The site to be bound on the phage gp6-like head-tail connector protein of Ligilactobacillus equi is mostly helical and chemically mixed, with leucines and an alanine among threonines, glutamines and charged residues. A binder has to cover nonpolar carbon without stranding the polar groups beside it. All structures and effects described here come from a prediction model and may not reflect real binding.

Target sequence: MLSSDFKFDEAVADVQKKISMFPAITDTLTKFDTDSLQFLSTEALKQAGMDGFNDDNVIMPAALLVAHYCALSADTSGNIQEQTADVLTQKFFDRNGSDNFLVEYKRLKKSISRGVIRFL

Starting nanobody: DVQLVESGGGLVQPGGSLRLSCAASGRTSSIIMSGWFRQAPGKAREFVVAIIKDFRIGDAVSLEGRFTISRDNAKNTVYLQINSLRPEDTAVYYCASADYAVFSDRMKEEWFDYWGQGTLVTVSS

Modelled complex:
Amino acid sequence: MLSSDFKFDEAVADVQKKISMFPAITDTLTKFDTDSLQFLSTEALKQAGMDGFNDDNVIMPAALLVAHYCALSADTSGNIQEQTADVLTQKFFDRNGSDNFLVEYKRLKKSISRGVIRFL
Amino acid sequence: DVQLVESGGGLVQPGGSLRLSCAASGRTSSIIMSGWFRQAPGKAREFVVAIIKDFRIGDAVSLEGRFTISRDNAKNTVYLQINSLRPEDTAVYYCASADYAVFSDRMKEEWFDYWGQGTLVTVSS
Repeated sequence: MLSSDFKFDEAVADVQKKISMFPAITDTLTKFDTDSLQFLSTEALKQAGMDGFNDDNVIMPAALLVAHYCALSADTSGNIQEQTADVLTQKFFDRNGSDNFLVEYKRLKKSISRGVIRFL
Repeated sequence: DVQLVESGGGLVQPGGSLRLSCAASGRTSSIIMSGWFRQAPGKAREFVVAIIKDFRIGDAVSLEGRFTISRDNAKNTVYLQINSLRPEDTAVYYCASADYAVFSDRMKEEWFDYWGQGTLVTVSS
């Protein structure tokens, strides 16, 4: 769960830095306008927070969600309007295991839900 | 690491043109984003233009399309073409790069990890 004072603007930049380091995705990212990428990055952070990630571990999961969405959309559109956000969010979670980004996201989610990491 | 070296600065007349070069060396295959910044005397350093792969970002309305960034991947070199030079373009021009990208119409300096030493452009009448 994200804190109430979570700094979304800084986190969005960090998410985008992370996804741009995936070579398979970088060319696809340049097809989206900056407003659409900011919207998707913000929604991915919110969703990862609701899925149990916190301020300290939310960036990579959110980046995987954005990469997953971009991979699904890249063959049809480079410009995604915010009025389709509800449909896009539903596709985000209705398309089970169809790409490696979503598979890795689910793996990370399972690793935190198996319990609190205790360092001895 | 990546080293950046700017060149092509100098004294030019108003209305002229100049091409600045930014040669990258070291681990250049990791560079995703490159950009140009400038600092006029007594002013803060400001964003000019950037490129992410082949996609160009920036050319604020105040620059009126006079600044064009391009890249030659074979030479690991980024260029800044400056046309219709004006006295207010007098500045030290800095090349910067990063191993990642942030997609924004206004780039922040803290998003770039590698910086050149700068090259001085002086526009005089």

Residues are numbered sequentially along each chain, with no antibody scheme. Mutations are always in the binder, and each variant is built on and compared with the incumbent, the best design so far.

The first variant combines p.Phe55Met in CDR2 with p.Phe103Ser in CDR3. Phe55 rests on target Thr30, while Phe103 lies against target Leu29, Thr30, Thr34 and Leu37. In the computational screen, the pair is predicted to weaken binding greatly, and no reliable pose emerges. Losing the ring at 103 is a plausible cause, but this variant cannot separate the two mutations.

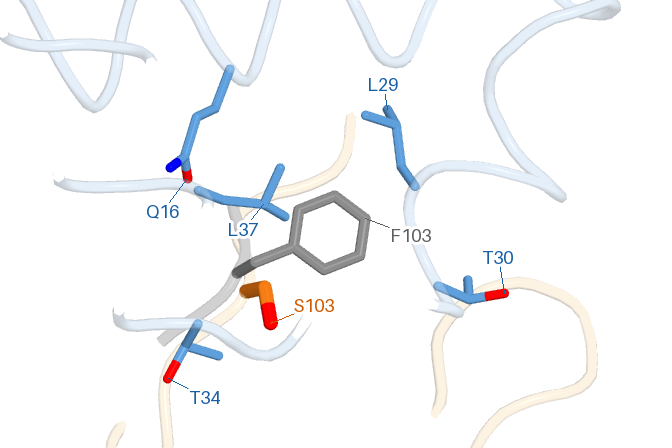
p.Phe103Ser laid onto the earlier pose near Leu29, Thr30 and Leu37, with the old side chain gray, the new one orange and target residues blue. Only one of the repeated predictions is pictured each time, with dashes for its possible hydrogen bonds; only those that persist from model to model count as bonds in the text.

Next, p.Phe55Gln alone replaces the ring on target Thr30. It is expected to strengthen the complex and becomes the incumbent. Gln55 still lies on Thr30; binder Phe103 gains packing with target Gln16, and binder Lys53 loses packing with target Asp27. A flexible, polar side chain may suit this spot better than a ring.

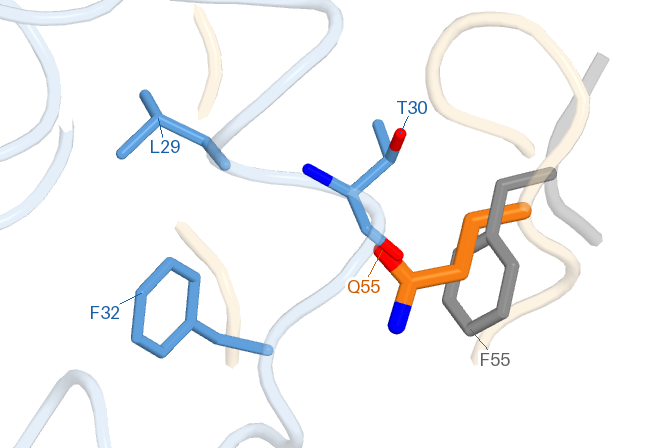
p.Phe55Gln with target Leu29, Thr30 and Phe32.

In CDR1, p.Ile32Lys changes a residue that only grazes target Ser20 and Thr26. This binder is a comparable predicted hit to the incumbent and is not kept. Lysine is just as marginal a contact, which probably explains why its charge matters so little.

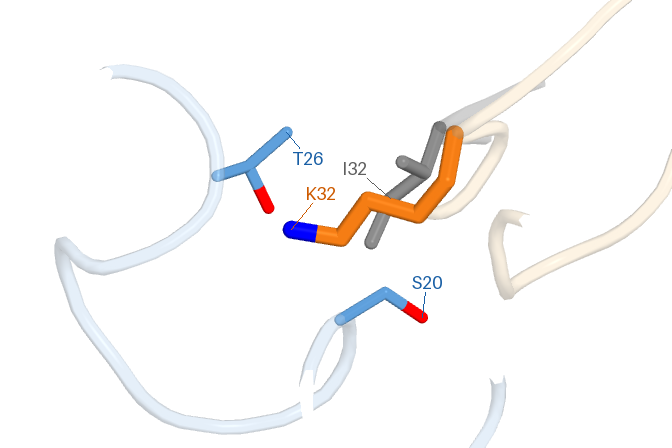
p.Ile32Lys with target Ser20 and Thr26.

The CDR3 mutation p.Ala101Phe enlarges a residue whose backbone hydrogen-bonds to target Ser20 and to the backbone of target Lys17. The screen predicts much weaker binding, with no dependable pose. Where the main chain comes this close to the target, a ring probably lacks room.

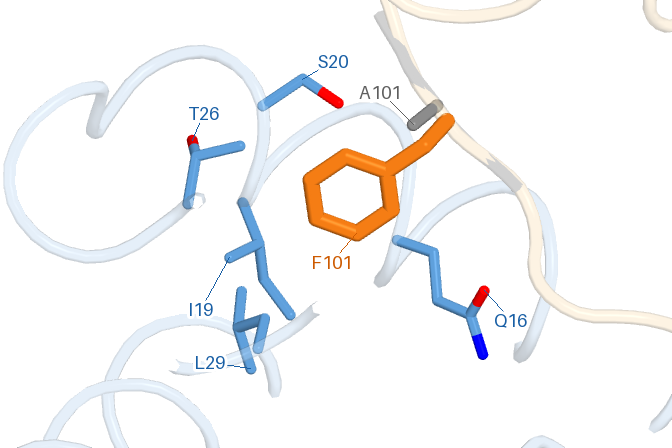
p.Ala101Phe with target Gln16, Ser20, Thr26 and Leu29.

With p.Phe103Arg, a charged chain replaces the ring, which in the incumbent contacts target Gln16, Leu29, Thr30 and Leu37 while its backbone hydrogen-bonds to Gln16 and Gln38. The complex is expected to be far weaker. Arg103 keeps the Gln16 bond, touches Thr34 and hydrogen-bonds to the target backbone at Leu29 and Phe32, but the leucine packing goes, as does a bond from binder Asp105 to Thr34. The new polar bonds apparently cannot repay the lost nonpolar burial.

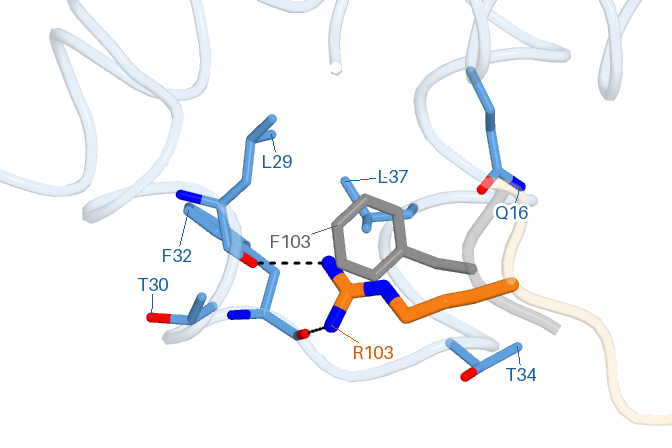
p.Phe103Arg with target Leu29, Phe32, Thr34 and Leu37.

Back at the alanine held by target Lys17 and Ser20, p.Ala101Met introduces a long, flexible side chain. It gives a weaker predicted hit than the incumbent. Met101 packs against target Ser20, Thr26 and Leu29, and binder Lys53 gains a hydrogen bond to Thr26, but the Lys17 backbone bond and the contact between binder Gln55 and target Thr30 disappear. Methionine seems to fit only by shifting the loops.

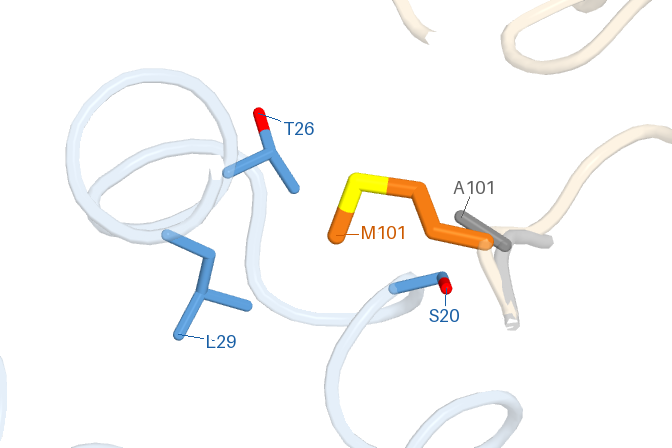
p.Ala101Met with target Ser20, Thr26 and Leu29.

The mutation p.Phe103Met puts a nonpolar chain where the ring meets target Leu29 and Leu37. In the screen, predicted binding falls steeply. Met103 reaches Thr30, Thr34 and Leu37 and keeps the Gln16 backbone bond, but loses the Gln38 bond and the packing on Gln16 and Leu29. Hydrophobicity alone appears insufficient without the ring's broad, rigid shape.

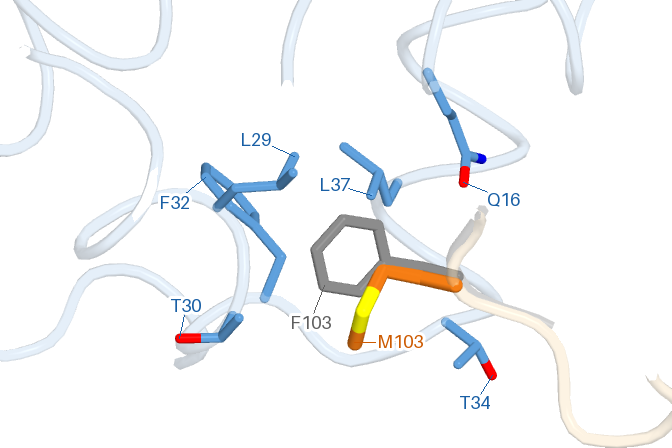
p.Phe103Met with target Leu29, Thr30, Thr34 and Leu37.

At the same leucine-lined spot, p.Phe103Asp introduces a short acid. It is expected to weaken the complex severely, and the model finds no convincing pose. A carboxylate would cover little of this surface and be costly to strip of water.

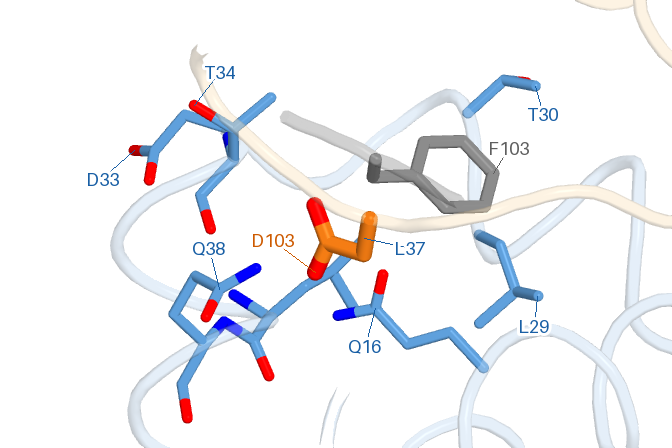
p.Phe103Asp laid onto the earlier pose near target Leu29, Thr30, Asp33 and Leu37.

Another variant pairs p.Ile52Met in CDR2 with p.Tyr100His in CDR3. Ile52 brushes target Thr30, and Tyr100 lies against target Lys17. This binder is a far weaker predicted hit and has no reliable pose. Histidine may cover the lysine's carbon chain less well, though either mutation could be responsible.

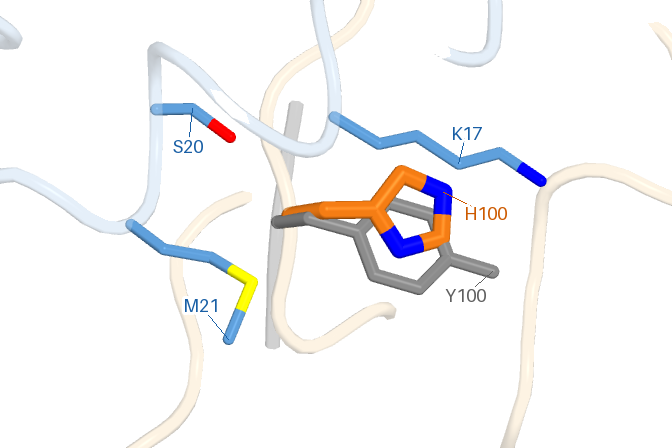
p.Tyr100His laid onto the earlier pose near target Lys17, Ser20 and Met21.

Together, p.Ala101Val and p.Phe103Trp enlarge both the residue bonded to target Lys17 and Ser20 and the ring on the target leucines. The screen predicts a large loss of binding, without a trustworthy pose. Crowding at either position could account for it.

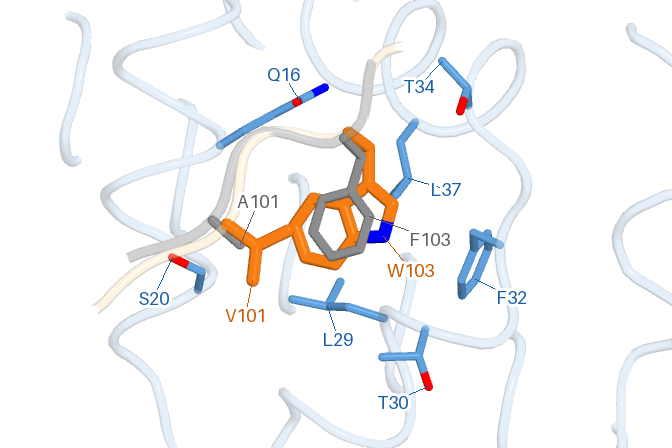
p.Ala101Val and p.Phe103Trp with target Gln16, Ser20, Leu29 and Leu37.

Further along CDR3, p.Trp111Leu shrinks the side chain that sits on target Ala13. The complex is expected to be much weaker, and no pose is well defined. One contact hardly explains so large an effect; the tryptophan may also support the loop's shape.

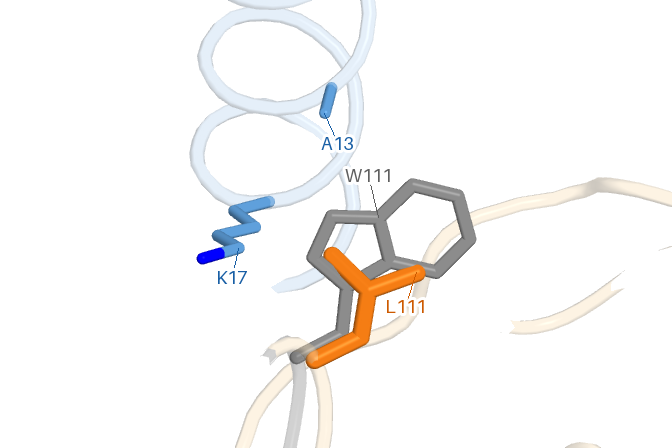
p.Trp111Leu with target Ala13 and Lys17.

The mutation p.Ala101Tyr places a phenol on the residue whose backbone meets target Lys17 and Ser20. It yields a far weaker predicted hit, with no credible pose. As with phenylalanine, the ring is probably too bulky.

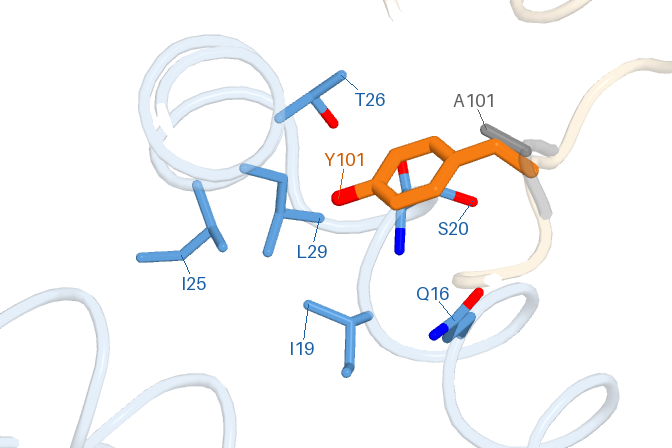
p.Ala101Tyr laid onto the earlier pose near target Ser20, Ile25, Thr26 and Leu29.

Next door, p.Tyr100Trp enlarges the aromatic group on target Lys17. In the screen it is predicted to weaken binding sharply. Trp100 still lies against Lys17, so the contacts do not explain the loss.

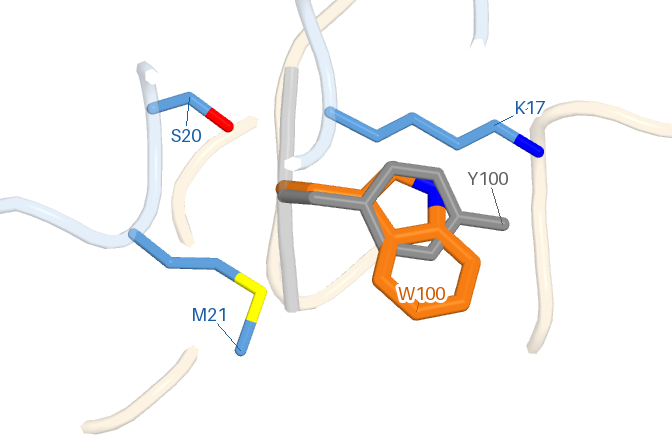
p.Tyr100Trp with target Lys17, Ser20 and Met21.

With p.Trp111Asp, an acid replaces the indole on target Ala13. The expected complex is far weaker, and the binder has no settled pose. Like leucine, aspartate lacks the wide, flat surface this position seems to need.

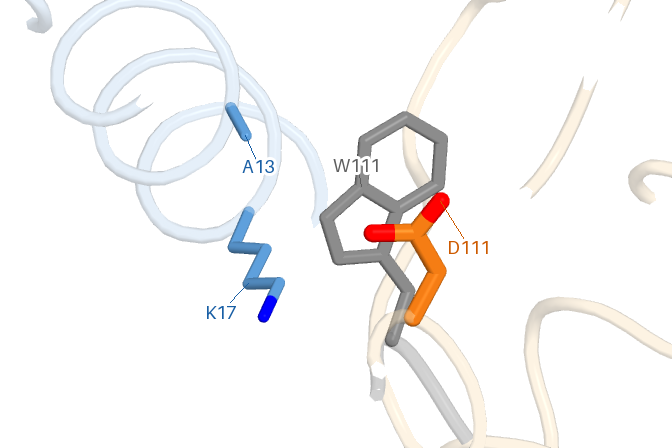
p.Trp111Asp with target Ala13 and Lys17.

One variant combines p.Gln55Lys in CDR2 with p.Ser104His in CDR3. Gln55 rests on target Thr30, and Ser104 just reaches target Thr34. This binder is a stronger predicted hit and becomes the incumbent, carrying both mutations forward. Lys55 keeps the Thr30 packing and adds hydrogen bonds to the target backbone at Thr30 and Phe32, while His104 only skims Thr34 and Gln38. An amine suits exposed carbonyls at the end of a helix, which may explain the gain, but neither mutation is tested alone.

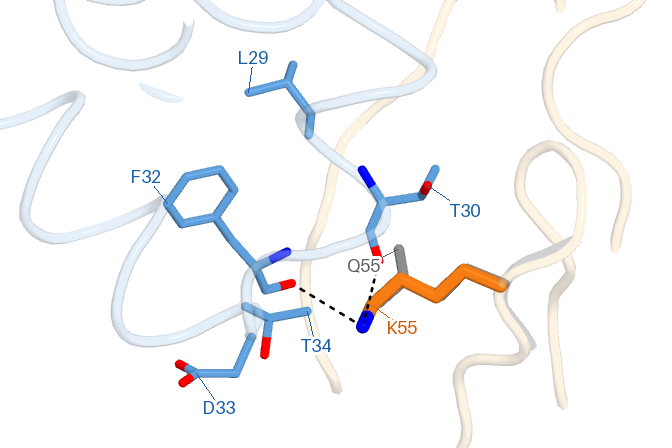
p.Gln55Lys with target Thr30, Phe32 and Asp33.

In CDR2, p.Ile57Tyr changes a residue in glancing contact with target Thr34. It is expected to strengthen the complex and becomes the incumbent. Tyr57 packs against Thr34, binder Ile52 settles onto target Thr30, and binder Ala101 gains a backbone bond to target Lys17. Binder Phe103 trades target Thr30 for Thr26, and an unfavorable approach between binder Asp105 and target Asp35 disappears. The longer side chain probably fills a gap at the rim and helps seat both loops.

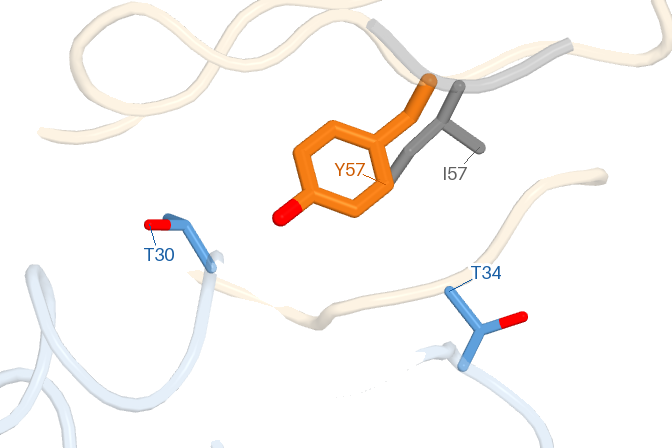
p.Ile57Tyr with target Thr30 and Thr34.

This design is the best overall. It differs from the start by p.Phe55Lys, p.Ile57Tyr and p.Ser104His, and is predicted to bind far better, with a confidently modelled interface.

Final nanobody: DVQLVESGGGLVQPGGSLRLSCAASGRTSSIIMSGWFRQAPGKAREFVVAIIKDKRYGDAVSLEGRFTISRDNAKNTVYLQINSLRPEDTAVYYCASADYAVFHDRMKEEWFDYWGQGTLVTVSS

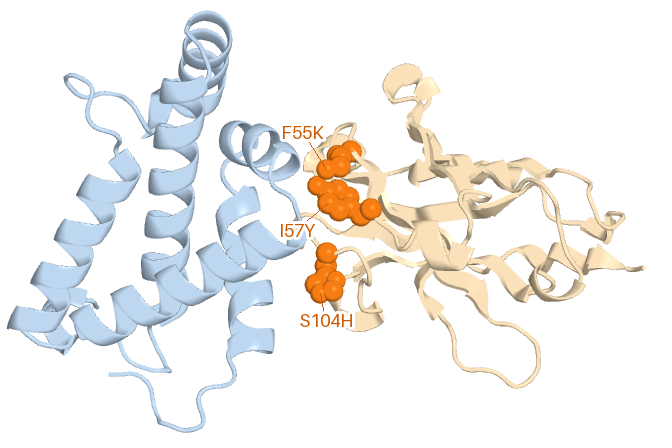
The final complex, with the target pale blue, the binder pale orange and side chains that differ from the start as orange spheres.

The predictions favor a binder whose CDR3 keeps a precise fit: Phe103 on target Leu29 and Leu37, a small Ala101 that lets the backbone bond to target Lys17 and Ser20, Tyr100 on Lys17, and Trp111 on target Ala13. Binder Val102 on Ala13 and Lys17, the salt bridge from binder Lys53 to target Asp27, and the bond from binder Asp105 to target Thr34 also contribute contacts but are untested. CDR2 offers room for gain, with a flexible polar residue at 55 beside target Thr30 and a tyrosine at 57 on target Thr34. The predictions argue against extra bulk at binder positions 100 and 101, charged or flexible replacements at 103, and smaller side chains at 111, even when the new residue makes contacts of its own.